Interviewer: What is the target, and where does the binder sit on it?

Designer: It is Csm2 from Chloroflexota, a subunit of a type III CRISPR interference complex. A 66-residue minibinder is modelled against a helical surface that combines hydrophobic side chains with basic and acidic patches. Every structure and binding effect described here is computed, not measured.

Interviewer: The target sequence is: MGAVIRKRKINKGGRMSTVKEIMNADSSGKEMVTFSDAKGKELARDLKRSQIRNIFAEARKIESEWGMSSSAAMRSLNMLKPKLAYQAKRHKEVEPLRLVLVEAIDEVGNAKTEGEREQKFQRFMDLFESILAYHRFHGGN

The starting binder is: MEEILRKMTAEELKTLEEALDRLFWKVLDAMPDGDYGVKKDKIEAAFRITRLRRAVLKIYNEKVKE

What does R53A, in the binder's third helix, do?

Designer: It ranks worse than the starting design. Binder R53 forms a salt bridge with target E63 and lies against target R60, despite their like charges. Alanine reaches neither, and binder T50 also loses its hydrogen bond to target E129. The arginine's contacts seem to outweigh any repulsion.

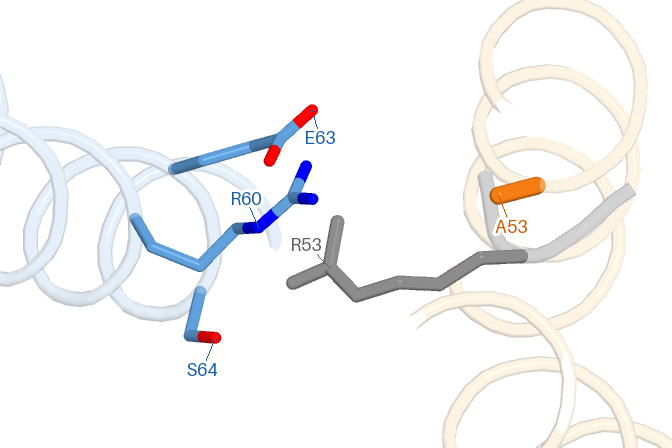
R53A beside target R60, E63 and S64, with the old side chain gray, the new one orange and target residues blue. Each close-up shows one of several predicted models, with close polar atoms joined by dashes; the text goes by what most predictions agree on, which may be fewer bonds.

Interviewer: And R54K, one position along?

Designer: This variant ranks better and becomes the current lead. Arginine pairs with target E63 and D126 and rests against Q122. Lysine keeps the D126 salt bridge, gives up E63 and hydrogen bonds to the side chain and backbone of Q122. Binder F47 trades target E129 for Y134, while binder K65 loses its contacts. The smaller charged group may fit this acidic patch more comfortably.

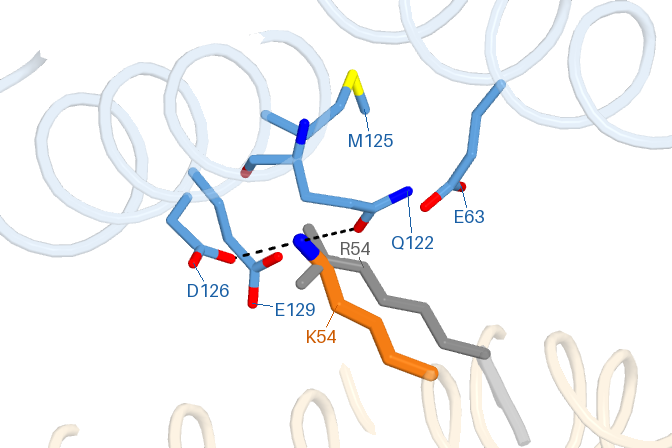
R54K with target E63, Q122, M125, D126 and E129.

Interviewer: With R54K carried forward, how does I43N in the third helix fare?

Designer: It is predicted to weaken binding. Isoleucine sits against target A133, Y134 and F137, whereas asparagine retains only F137, and binder T50 comes away from target E129. A polar amide is probably a poor match for this hydrophobic patch.

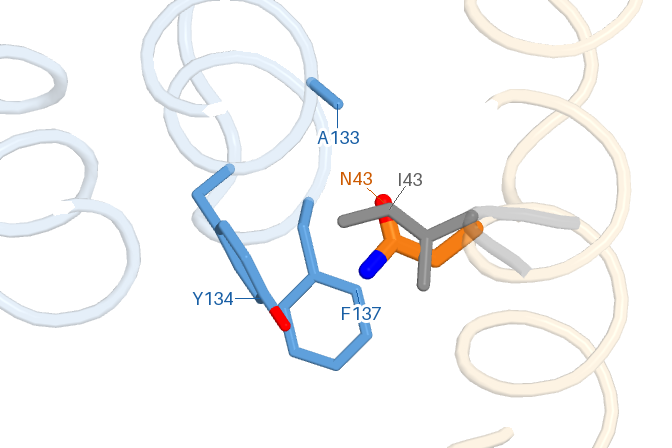
I43N with target A133, Y134 and F137.

Interviewer: What about K40R, earlier in that helix?

Designer: The ranking is essentially unchanged, so the lead keeps lysine. Both side chains merely graze target F137, and exchanging one positive residue for another at the rim appears to matter little.

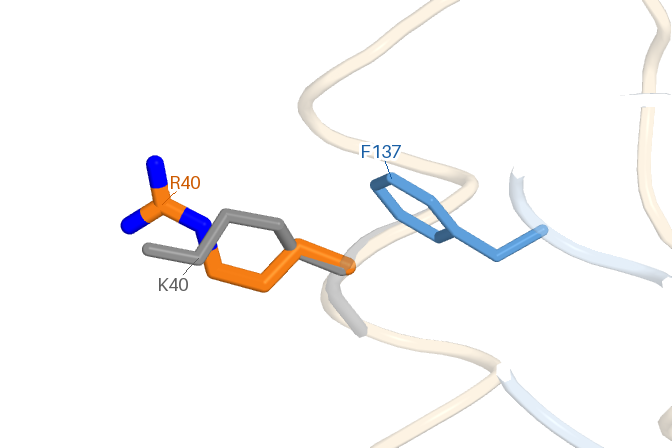
K40R near target F137.

Interviewer: Back at binder position 53, what does R53N do?

Designer: It is computed to be unfavorable. Asparagine loses the contacts with target R60 and E63, and binder T50 loses its hydrogen bond to target E129. Binder K54 gains a salt bridge to E129 but also approaches the positive R60. Polarity alone does not seem to replace arginine's reach and charge.

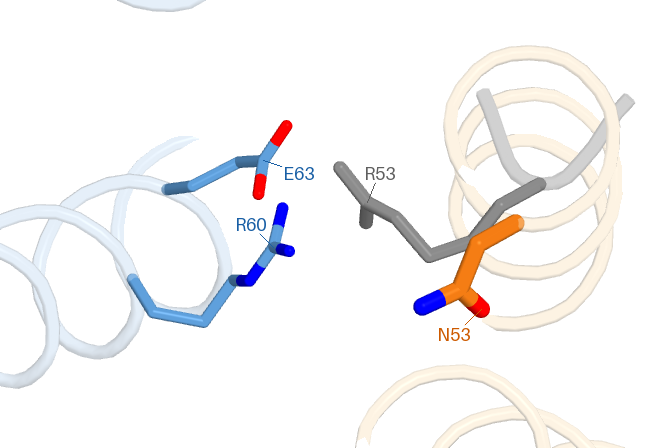
R53N with target R60 and E63.

Interviewer: How about F47I, in the middle of the third helix?

Designer: That ranks worse than the current lead. The phenylalanine ring covers target S130, A133 and Y134, while isoleucine makes no lasting contact. Both are hydrophobic, so the difference is likely one of size and shape.

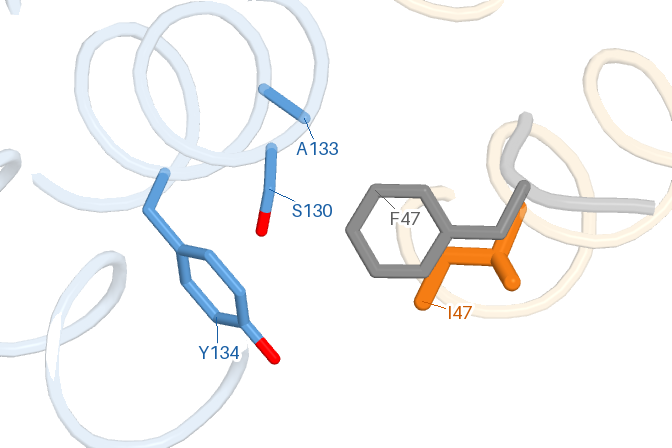
F47I with target S130, A133 and Y134.

Interviewer: What happens with A10P, in the binder's second helix?

Designer: It comes out about even and is not kept. Neither residue has a stable contact with the target. Proline often disrupts helices, but it is better tolerated near their beginnings, which may apply here.

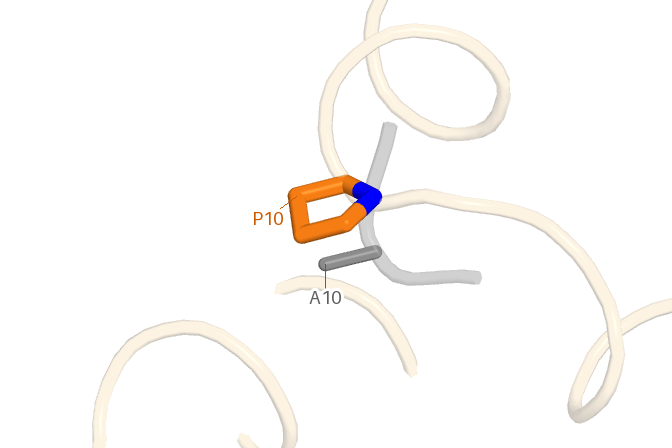
A10P, with no target residue close enough to be drawn.

Interviewer: And A46R, in the third helix?

Designer: It ranks far worse. Alanine only brushes target E129, and arginine only brushes E129 and A133, forming no salt bridge. Meanwhile, binder F47 loses target A133 and Y134, and binder L28 exchanges its backbone hydrogen bond to target R136 for packing. The added bulk probably unsettles the fit of its neighbours.

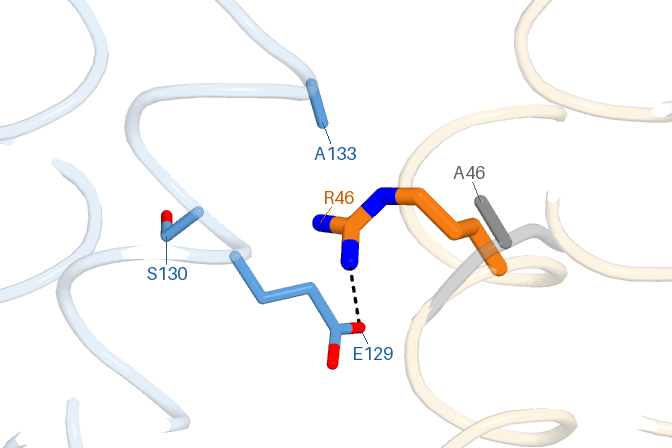
A46R with target E129, S130 and A133.

Interviewer: What does M31W do in the loop between the second and third helices?

Designer: The prediction is weaker binding. Methionine lies against target R136 and F137 and makes a backbone hydrogen bond to R136. Tryptophan keeps only the R136 packing, and binder K39 loses its hydrogen bond to the F137 backbone. A flexible chain may settle here in a way that a rigid double ring cannot.

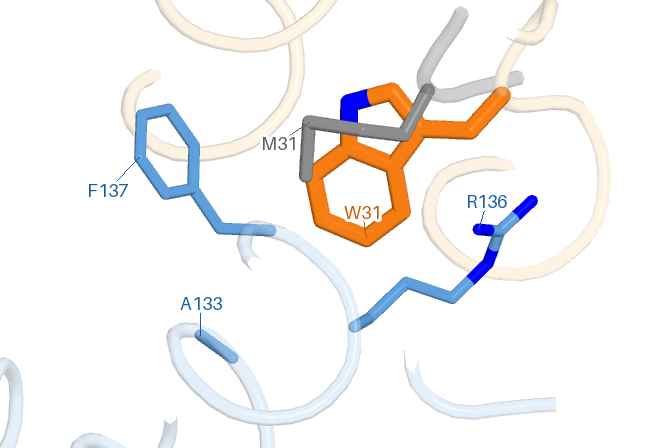
M31W with target A133, R136 and F137.

Interviewer: How does the binder respond to R53Q?

Designer: This substitution ranks worse. Glutamine just reaches target R60 and lacks the E63 salt bridge. As with asparagine, binder K54 ends up near both target E129 and R60, and the hydrogen bond from binder T50 disappears. Alanine, asparagine and glutamine all fall short, suggesting that a long, positive side chain supports this network.

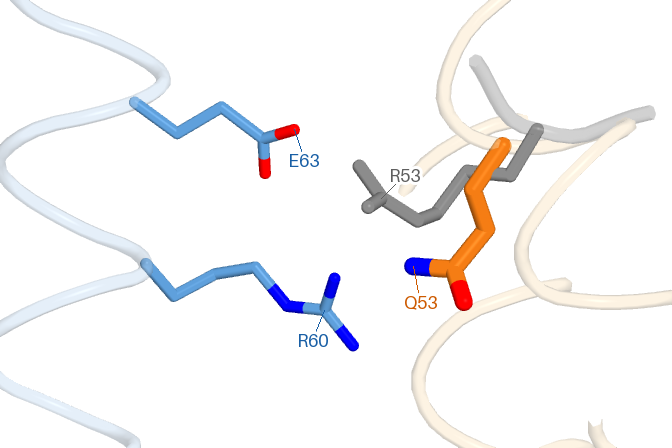
R53Q with target R60 and E63.

Interviewer: What about D33H, in the loop?

Designer: It makes no appreciable difference, and the lead stays as it is. Aspartate has only a glancing contact with target R136, and histidine has no persistent one. Despite the opposite charges of aspartate and arginine, there is no steady salt bridge to lose.

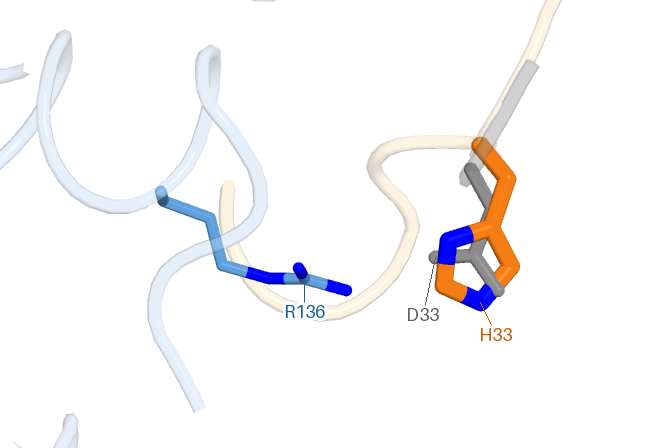
D33H near target R136.

Interviewer: Returning to binder position 43, how does I43M compare?

Designer: It ranks level with the current lead, so isoleucine stays. Methionine covers the same target residues, A133, Y134 and F137, although binder F47 loses Y134. Set beside the asparagine result, this suggests that hydrophobic coverage matters more here than exact shape.

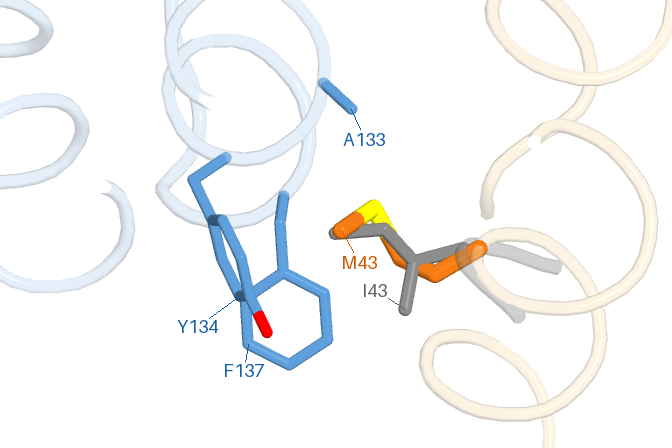
I43M with target A133, Y134 and F137.

Interviewer: What does W25H, in the second helix, do?

Designer: It ranks far better and joins R54K in the current lead. Tryptophan contacts target R53, F56 and L132, and histidine keeps the first two. Elsewhere on that helix, binder E17 gains a salt bridge with target R60, binder D21 packs against R60, and binder L28 gains packing with target R136. Binder K54 loses a hydrogen bond to target Q122. The smaller ring may let the helix seat more closely, with the benefit arising at other residues.

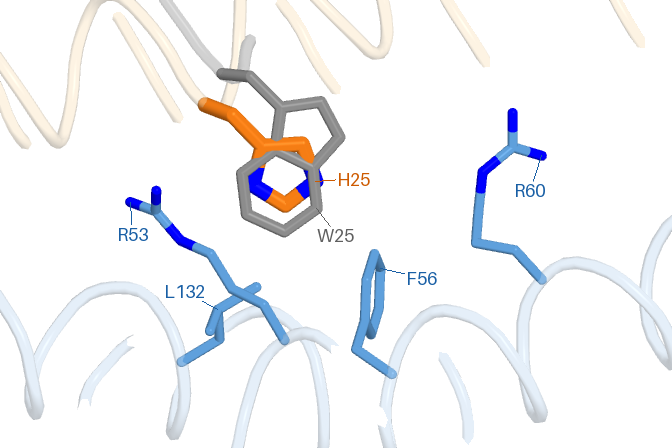
W25H with target R53, F56, R60 and L132.

Interviewer: From that lead, what about L28F, a turn further on?

Designer: It is computed to be strongly unfavorable. Like leucine, phenylalanine touches target L132, A133 and R136 and keeps the backbone hydrogen bond to R136. Only the packing of binder T50 against target E129 is lost. The ring may crowd the site, but the contacts do not explain so large a drop.

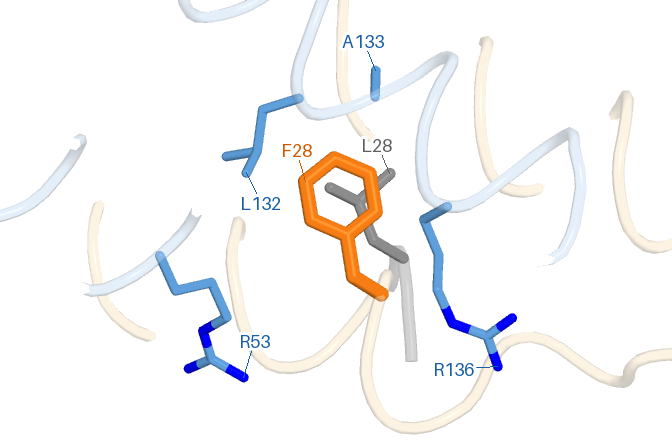
L28F with target R53, L132, A133 and R136.

Interviewer: What if K54R restores the original arginine, now alongside H25?

Designer: The variant ranks worse. In this lead, lysine pairs with target D126 and E129. Arginine keeps both and adds a salt bridge to target E63 and packing against M125, yet binder T50 loses its hydrogen bond to E129. Lysine is preferred with either residue at binder position 25, so more contacts need not mean a better fit.

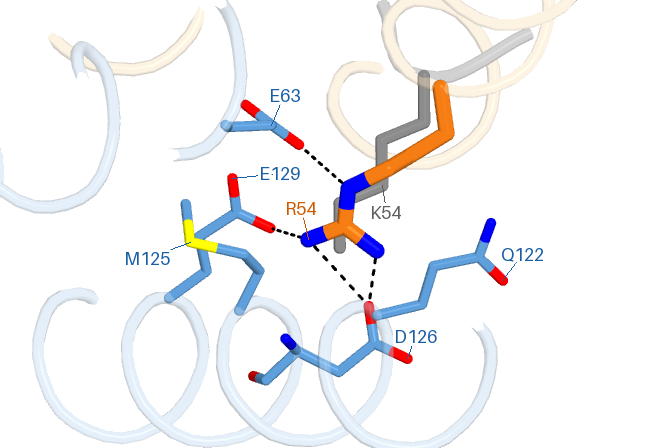
K54R with target E63, Q122, M125, D126 and E129.

Interviewer: How does Y36M fare, early in the third helix?

Designer: It ranks about the same and is not carried forward. Tyrosine and methionine both rest against target F137, so this contact apparently needs neither an aromatic ring nor a hydroxyl.

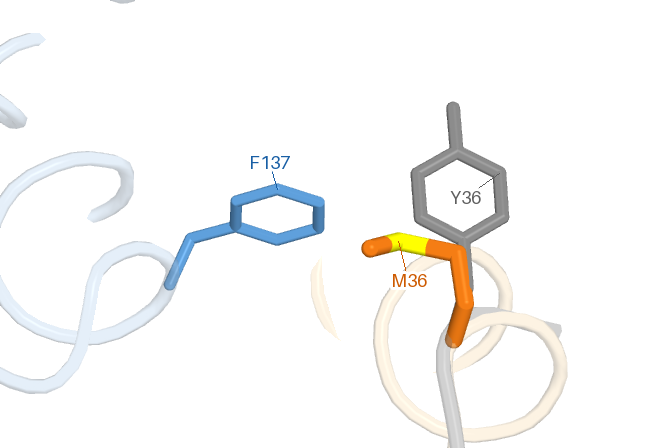
Y36M with target F137.

Interviewer: And L28K, in the second helix?

Designer: It is predicted to weaken binding greatly. Leucine nestles against target L132, A133 and R136, but the lysine variant cannot be placed reliably on the target, so its contacts are unknown. Burying a positive charge against hydrophobic residues, beside an arginine, is a plausible cause.

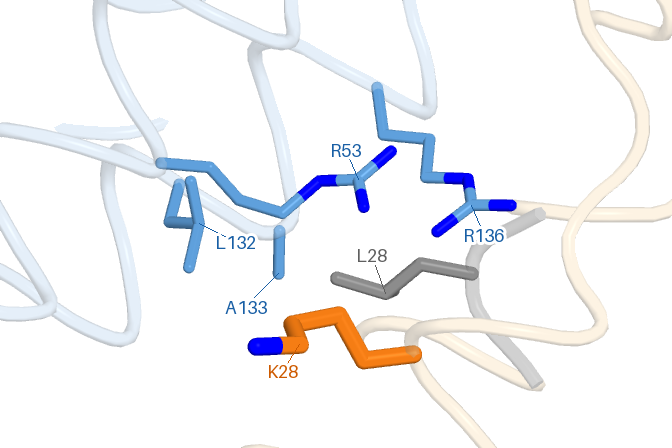
L28K with target R53, L132, A133 and R136.

Interviewer: What does F47T do in the third helix?

Designer: It ranks far worse. Threonine holds none of the ring's contacts with target S130, A133 and Y134, and binder T50 no longer packs against target E129. Binder K54 regains a hydrogen bond to target Q122, which evidently does not compensate. Like isoleucine, threonine seems too short to span this surface, and it is also more polar.

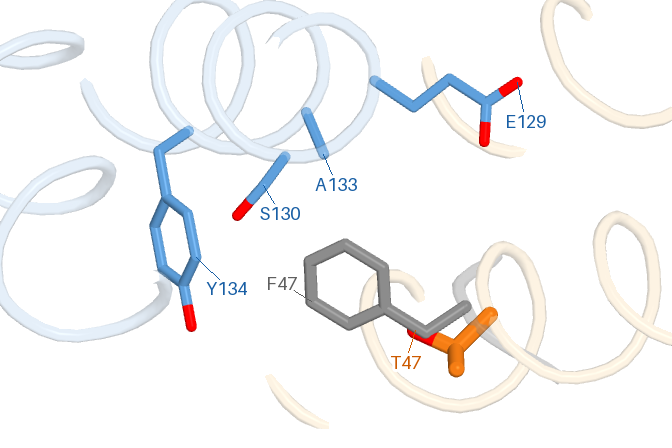
F47T with target E129, S130, A133 and Y134.

Interviewer: Which design is best overall?

Designer: The one carrying W25H and R54K, which ranks far better than the start and has a confidently predicted interface. Its sequence is: MEEILRKMTAEELKTLEEALDRLFHKVLDAMPDGDYGVKKDKIEAAFRITRLRKAVLKIYNEKVKE

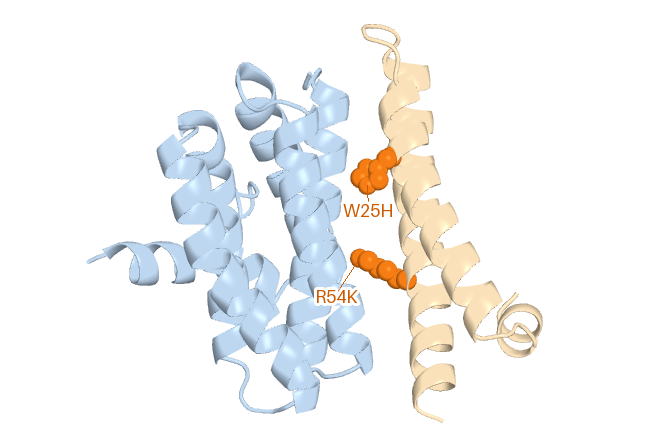
The whole final complex, with the target pale blue, the binder pale orange and the side chains from W25H and R54K as orange spheres.

Interviewer: So what does this target want from a binder?

Designer: The predictions favor a closely fitted hydrophobic centre over target L132, A133, Y134 and F137. On the binder, that means leucine at 28, phenylalanine at 47, isoleucine or methionine at 43, and a flexible methionine at 31. At 25, facing target R53 and F56, histidine is preferred to the larger tryptophan.

Around that centre, they favor complementary charges. Binder R53 and K54 serve the acidic patch of target E63, D126 and E129. Binder E17 and D21 pair with target R60, and binder D29 with target R49 and R53, though no substitution tests those acidic residues.

The changes to avoid, by these predictions, are a ring or a positive charge at binder position 28, added bulk at 31 or 46, a polar residue at 43, smaller side chains at 47, neutral ones at 53 and arginine at 54. The substitutions at 10, 33, 36 and 40 are tolerated but bring no predicted gain.